Biochemist: The target is a Ppx/GppA phosphatase domain-containing protein from Pseudomonadota, with this sequence: MSITLHIGQEQTTVTSDASTLVLDLGSTRTAHAFFRHTPPTLGELENAIMAVEDEVTRARSLVAGDPTLETTGMAIREIALLAGVRDQPVMELSIEAVERMFDLLAALVQGRPASSAGLPNTREFAATLLILREFMHHLQFAAIRIADTDA

The starting design is a 91-residue minibinder: SYQEKLEKVEKIGSEIYEGVMAFIKKAMRKVIAEEPENAAQLLIFLRFKSDELVDLFHEFNAYFKAGNLEGMKKIIELFLEILQEVKDAIN

Co-folded model of the target and the binder:
């Protein structure tokens, strides 16, 4: 049993064989709702975290059967490449790698210089990474498989 | 029955989890609004405790699936310890 996650600009969808759940989260939607600064302030990030948590937990019943998590989305593929996953048709992005990326974002938000070299400096990237991290963390996914849309 | 006890403790533990999480989020909102001098340190602490609580909830649910009532009760004690730590941190 697999679940497909798609983080779009205005919506995030969680799709099983039986149904699709639409979350009111998106790279553009979430960034514009919560982030007025680039990078976001700490307060902006924490407010966004709380809101994203509330939304992603709506998917808890869909994942009760311990499904595998998959995506064909380019946004999540970009995160995987930045995290150092080898560029190949099917990639796997671990929660550990997502957590490291999220820690880099949090360091930028706090004004620490060590992380500036590796991440896109856009609110939309921050929102996408936040949505992915909260989804995987709260729903207990160890990894997400990233398939090629042309495969 | 044992199954009935498991389900009752699962319900109680889940309610406690939700209450502790709600308290942490309320504390976060207060720190954001009031901007105390140590706001950054408090927000980092609160996020760390929120993440710890989620990990414990996953363990709680694993104990429930395994039918381990004693493990579930132990985790509930840890939920309450997190609540007390947060209360102490925000006075």
């Amino acid at each position: 049993m697999s679940i497909t996650l798609h983080i779009g600009q205005e919506q995030t969808t969680v799709t099983s064989d039986a149904s699709t759940l639409v979350l009111d989260l998106g790279s553009t939607r979430t960034a514009h709702a919560f982030f007025r600064h680039t990078p976001p302030t700490l307060g902006e990030l924490e407010n966004a975290i709380m809101a994203v948590e509330d939304e992603v937990t709506r998917a808890r019943s869909l994942v009760a059967g311990d499904p595998t998590l998959e995506t064909t989305g380019m946004a999540i593929r970009e995160i995987a490449l930045l995290a150092g996953v080898r560029d190949q048709p099917v990639m796997e992005l671990s929660i550990e790698a997502v957590e490291r990326m999220f820690d880099l974002l949090a360091a930028l938000v706090q004004g620490r210089p060590a992380s500036s070299a590796g991440l896109p400096n856009t609110r939309e990237f921050a929102a996408t990474l936040l949505i992915l991290r909260e989804f995987m963390h709260h729903l207990q996914f160890a990894a997400i498989r990233i398939a090629d849309t042309d495969a | 029955s044992y199954q009935e006890k498991l389900e009752k403790v699962e319900k109680i533990g889940s309610e406690i989890y939700e209450g502790v999480m709600a308290f942490i989020k309320k504390a976060m909102r207060k720190v954001i609004a009031e901007e105390p001098e140590n706001a950054a340190q408090l927000l980092i602490f609160l996020r760390f405790k929120s993440d710890e609580l989620v990990d414990l909830f996953h363990e709680f649910n694993a104990y429930f699936k395994a039918g381990n009532l004693e493990g579930m009760k132990k985790i509930i004690e840890l939920f309450l310890e997190i609540l007390q730590e947060v209360k102490d941190a925000i006075n």

What does the site look like?

Structural biologist: It is mostly helical. The binder's first two helices lie against the target's Leu42, Glu46, Met50, Glu53 and Asp54, with the second also reaching Arg133, His137, His138 and a loop residue, Gln140. Every structure and outcome here is computed, and none is measured.

Biochemist: Start with K25E and V54Q. How do they compare with the starting design?

Structural biologist: The binder's Lys25 rests on the target's Met50 and forms salt bridges with Glu53 and Asp54, while its Val54 sits against the target's His137 and His138. The pair is predicted to do far worse, and no reliable bound structure emerges. Glutamate would face like charges, and glutamine is longer and more polar than valine, so either could be responsible.

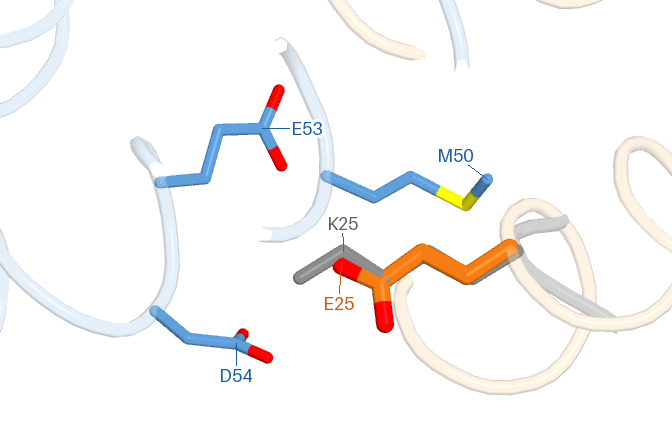
K25E is overlaid on the earlier design's pose, with the old side chain gray, the new one orange, and the target's Met50, Glu53 and Asp54 blue. Dashes in these pictures mark polar contacts in a single prediction; only those that persist from model to model count as bonds in the text.

Biochemist: Do R47H and D55P undermine what the starting design does well?

Structural biologist: The binder's Arg47 forms a salt bridge with the target's Glu46, and its Asp55 hydrogen-bonds to the target's His137. Yes, predicted binding falls, and the binder's placement becomes uncertain. Histidine lacks arginine's reach and dependable charge, while proline disrupts helices. Both are plausible causes.

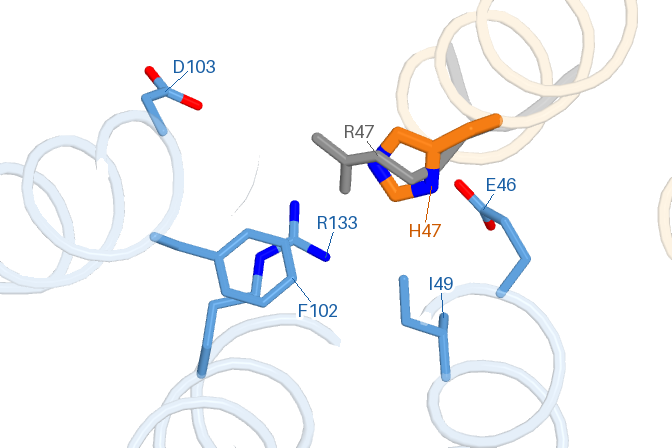
R47H is shown with the target's Glu46, Ile49 and Arg133.

Biochemist: I'm worried L43F with H58Q might wreck binding. Should I be?

Structural biologist: The binder's Leu43 lies against the target's Leu42 and Glu46, and its His58 touches the target's Gln140. Yes, binding is predicted to worsen sharply, with no trustworthy pose. Phenylalanine may be too bulky, or glutamine may miss the packing of histidine's ring. This design can't separate the two.

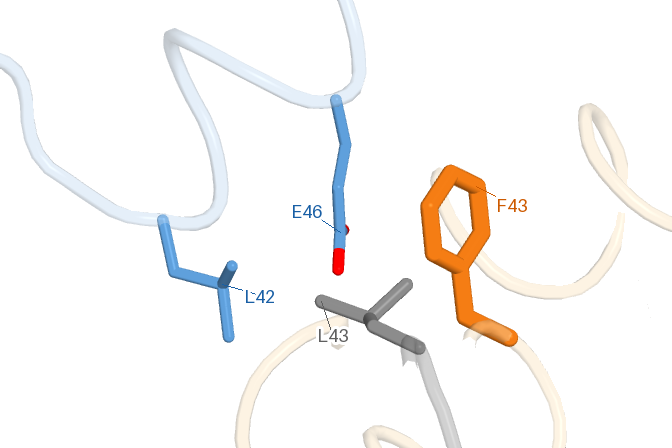
L43F is shown beside the target's Leu42 and Glu46.

Biochemist: Does M28F improve binding, or is it a liability?

Structural biologist: Met28, on the binder's first helix, leans on the target's Met50. The mutation is a predicted liability and leaves the binding arrangement unresolved. My inference is that a rigid ring fits poorly where a flexible chain can adapt.

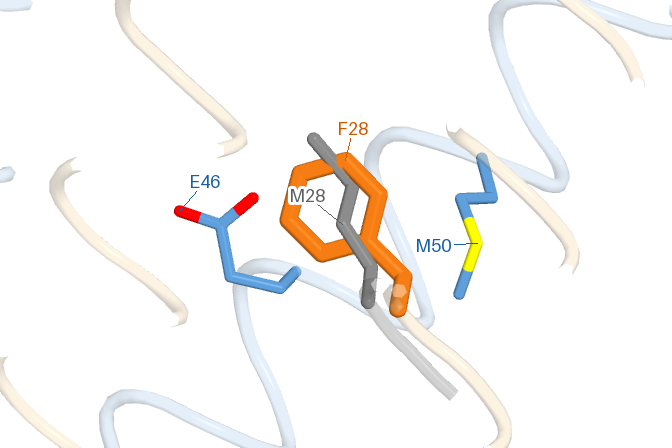
M28F is shown with the target's Glu46 and Met50.

Biochemist: How do D51N and F57Y together affect the binder?

Structural biologist: The binder's Asp51 forms a salt bridge with the target's Arg133 and lies against His137, while its Phe57 only grazes the target's Arg60. The pair probably matches the starting design, which we keep. Asn51 hydrogen-bonds to Arg133 and still touches His137, Tyr57 stays peripheral, and the binder's Arg47 picks up the target's Ile49. A similarly shaped amide seems able to stand in for the acid.

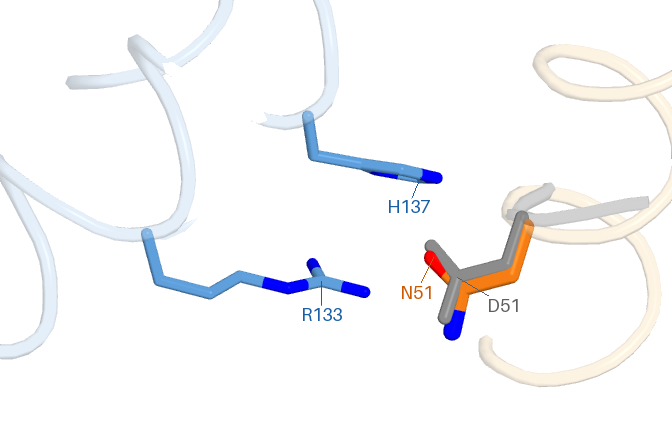
D51N is shown with the target's Arg133 and His137.

Biochemist: Do L46M and K73F undermine anything?

Structural biologist: Neither Leu46, on the binder's second helix, nor Lys73, on its third, makes consistent contact with the target. No, predicted binding improves, and this becomes the working design, with both mutations carried forward. The new residues don't engage the target either, although the binder's Met28 now also touches the target's Glu46. Altered packing within the binder is conceivable, but the contacts don't explain the gain or say which mutation matters.

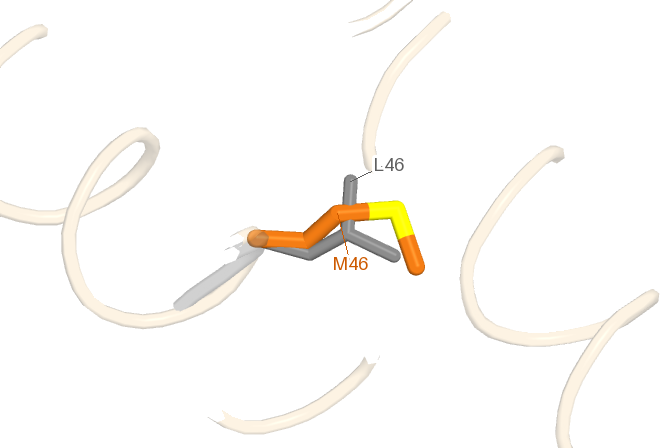
L46M is shown with no target residue near enough to draw.

Biochemist: Should I worry about E18D with R29N?

Structural biologist: In the working design, the binder's Glu18 forms a salt bridge with the target's Arg60, and its Arg29 lies on the target's Met50. Yes, binding is expected to be much worse. Asp18 no longer holds Arg60, presumably because it is shorter, while Asn29 still touches Met50. Both replacements also favor helices less than the originals, so I can't pin the loss on that bridge.

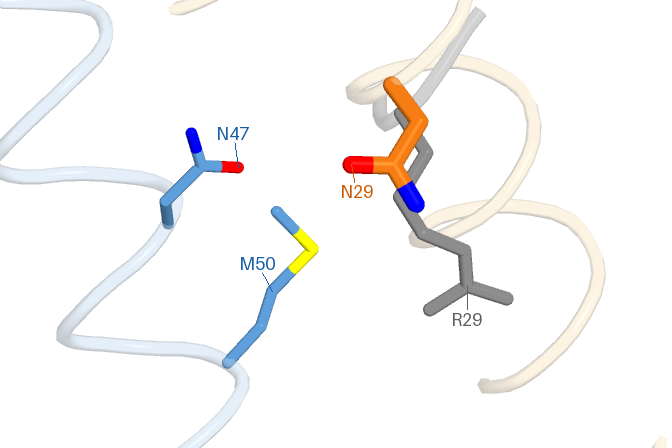
R29N is shown with the target's Asn47 and Met50.

Biochemist: Is D51H an improvement or a liability?

Structural biologist: This replaces the binder's aspartate that pairs with the target's Arg133 and touches His137. It's a large predicted liability, with no dependable bound pose. Asparagine seemed acceptable, so lost charge is unlikely to be the whole reason. The larger ring probably can't reproduce the fit of a compact polar group.

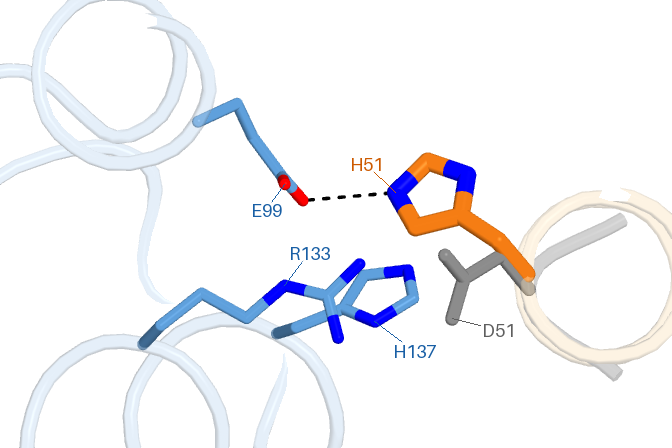
D51H is shown among the target's Glu99, Arg133 and His137.

Biochemist: How does M28K compare with the working design?

Structural biologist: The binder's Met28 currently touches the target's Glu46 and Met50. Lysine is predicted to outperform it by a wide margin, so M28K joins L46M and K73F in the working design. Lys28 forms a salt bridge with Glu46 while still resting on Met50, and the binder's Leu43 also settles against Glu46. Lysine likely succeeds by keeping a slender, flexible hydrocarbon chain and adding a positive tip beside an acid.

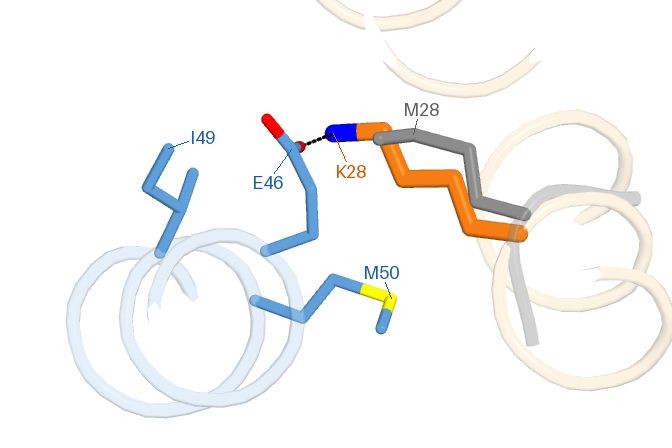
M28K is shown with the target's Glu46, Ile49 and Met50.

Biochemist: Do K25F and R29F undermine what the working design does well?

Structural biologist: The binder's Lys25 and Arg29 both touch the target's Met50, and Lys25 also pairs with its Glu53 and Asp54. Yes, predicted binding drops steeply, and no clear pose remains. Phenylalanine might seem a good partner for methionine, but these mutations remove positive charge from an acidic surface and add bulk. Their individual shares are unknown.

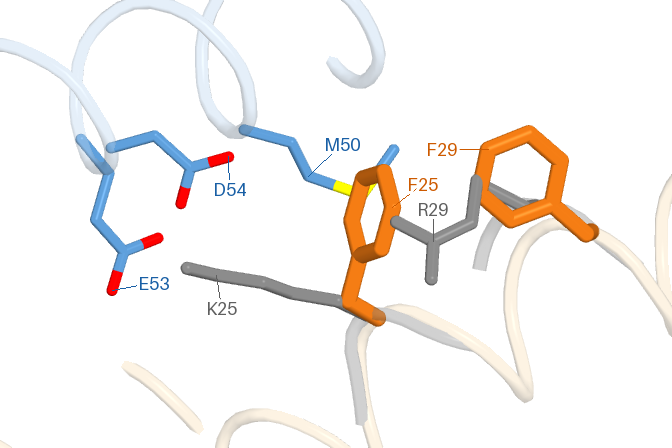
K25F, from the design that also carries R29F, is overlaid on the earlier pose beside the target's Met50, Glu53 and Asp54.

Biochemist: I'm uneasy about K28Y. Should I be?

Structural biologist: The binder's Lys28 pairs with the target's Glu46 and lies along Met50. Yes, binding is predicted to worsen greatly, and the complex can't be placed with confidence. Tyrosine cannot make the salt bridge. Since phenylalanine also fell short of uncharged methionine, ring shape is probably a problem too.

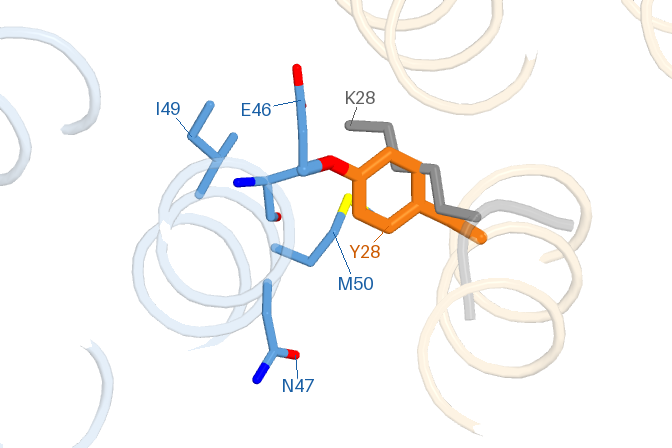
K28Y is shown with the target's Glu46, Asn47, Ile49 and Met50.

Biochemist: Does D51N on its own help or hurt?

Structural biologist: The binder's Asp51 still has its salt bridge to the target's Arg133 and its contact with His137. Neither; the mutation is predicted to be neutral, so aspartate stays. Asn51 again hydrogen-bonds to Arg133 and touches His137. Set beside histidine, this suggests that size and hydrogen-bond geometry matter more here than charge.

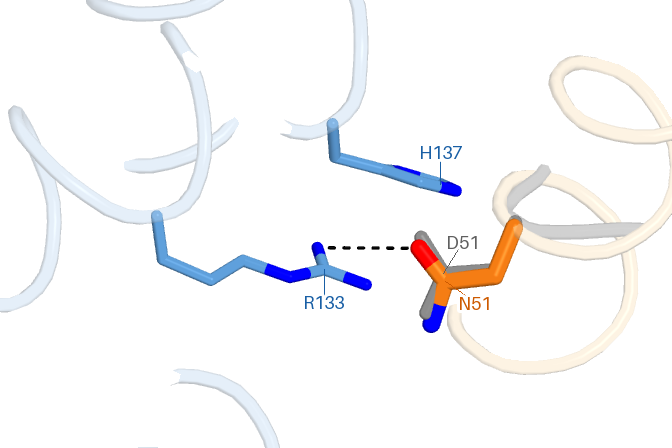
D51N is shown beside the target's Arg133 and His137.

Biochemist: How do S50G and D55Y measure up?

Structural biologist: The binder's Ser50 just brushes the target's Glu53, and its Asp55 hydrogen-bonds to the target's His137. The pair probably matches the working design and isn't adopted. Gly50 makes no lasting contact, while Tyr55 lies against His137 and hydrogen-bonds to the target's Glu99. The binder's Asp51 gains a hydrogen bond to His137, but its Glu18 loses the bridge to Arg60. Gains and losses may cancel, and that bridge appears dispensable, at least here.

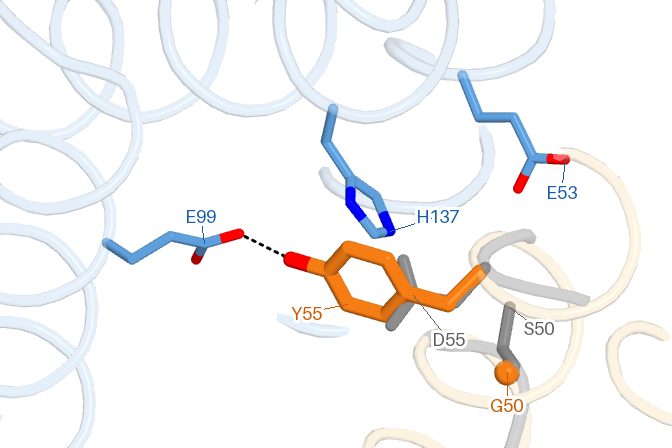
D55Y and S50G are shown with the target's Glu53, Glu99 and His137.

Biochemist: Does K25I undermine the working design?

Structural biologist: This time the binder's Lys25 changes alone, with its packing on the target's Met50 and its salt bridges to Glu53 and Asp54. Yes, binding is predicted to weaken. Ile25 keeps the Met50 contact but loses both acids, suggesting that hydrophobic packing alone is insufficient. That also fits the poor predictions for the designs with glutamate or phenylalanine here.

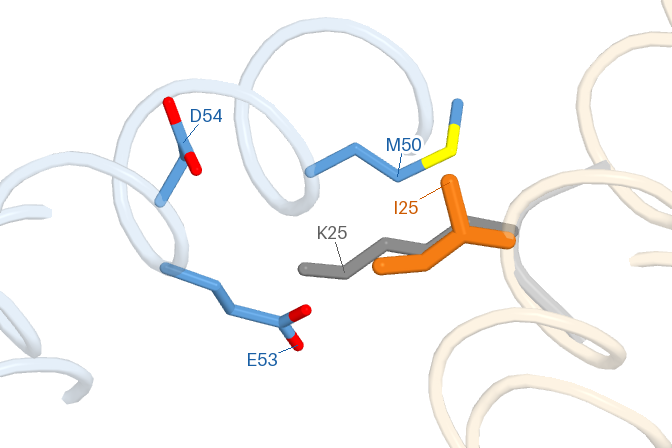
K25I is shown with the target's Met50, Glu53 and Asp54.

Biochemist: Is A40D anything to worry about?

Structural biologist: Ala40, on the binder's second helix, scarcely reaches the target's Leu42. No, it seems to leave predicted binding alone, and we keep alanine. Asp40 does rest against Leu42, but an acid presumably gains little from a hydrophobic neighbor.

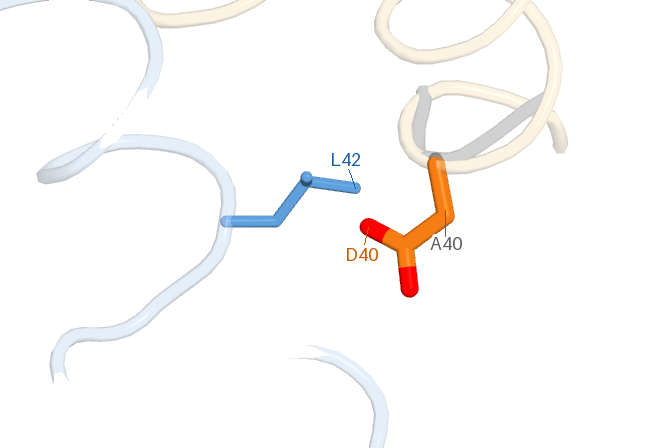
A40D is shown next to the target's Leu42.

Biochemist: Is V54Y an asset or a liability?

Structural biologist: The binder's Val54 nestles against the target's His137 and His138. Tyrosine is a severe predicted liability, leaving no convincing pose. The space beside those histidines probably suits a small nonpolar group. The earlier design containing glutamine here agrees, although it also carried K25E.

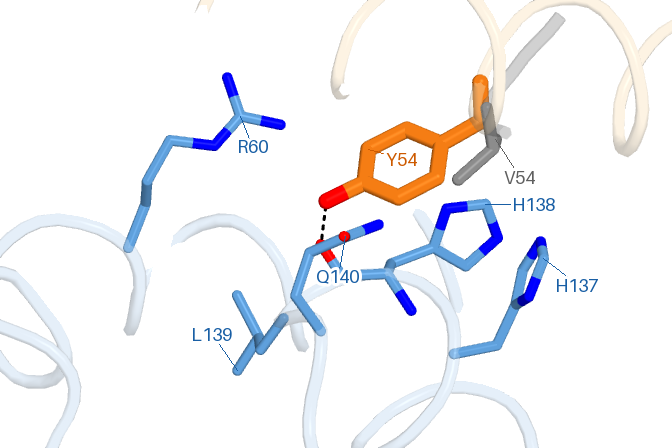
V54Y is shown with the target's Arg60, His137, His138 and Gln140.

Biochemist: How does A40E compare with the working design?

Structural biologist: Again the binder's Ala40 has only a glancing contact with the target's Leu42. Glutamate is predicted to perform about equally, so the working design stands. Like aspartate, it lies against Leu42, suggesting a tolerant edge where extra contact adds little.

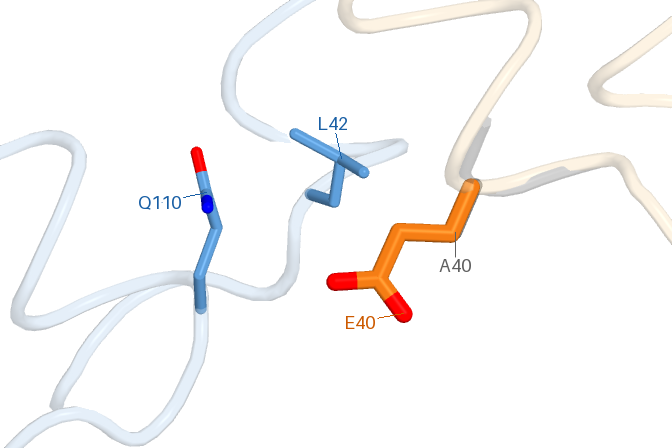
A40E is shown with the target's Leu42 and Gln110.

Biochemist: Which design comes out best overall?

Structural biologist: The one carrying M28K, L46M and K73F. It is predicted to bind far better than the start, with a confidently modelled interface. Its sequence is: SYQEKLEKVEKIGSEIYEGVMAFIKKAKRKVIAEEPENAAQLLIFMRFKSDELVDLFHEFNAYFKAGNLEGMFKIIELFLEILQEVKDAIN

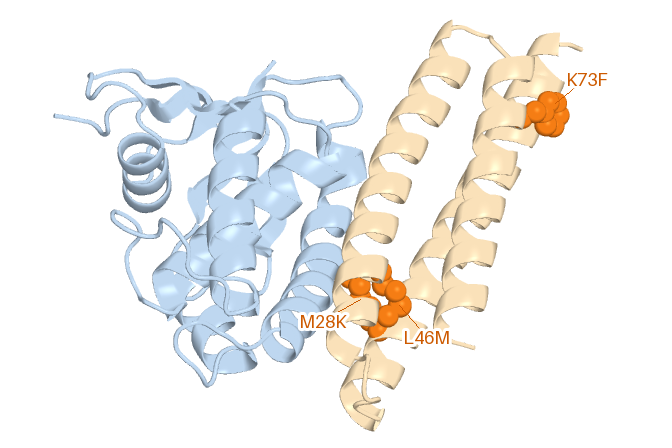
The final complex has the target in pale blue, the binder in pale orange, and the side chains that differ from the start as orange spheres.

Biochemist: So what does this target want from a binder?

Structural biologist: The predictions favor long, flexible, positive side chains around the target's Met50. The binder's Lys25 and Lys28 both lie on it, with Lys25 reaching the target's Glu53 and Asp54, and Lys28 reaching Glu46. On the binder's second helix, they favor a compact polar residue at 51, aspartate or asparagine, facing the target's Arg133, and a small nonpolar one at 54 against His137 and His138.

The binder's Arg29, Leu43, Arg47 and His58 also contribute contacts and look worth keeping, though they were only changed in pairs. Met46 and Phe73 are favored together for unclear reasons. Position 40 tolerates either acid, and 55 accepts tyrosine alongside S50G. The predictions argue against losing the positive charge at 25 or 28, putting rings at 28, 51 or 54, and, more tentatively, placing proline within the second helix.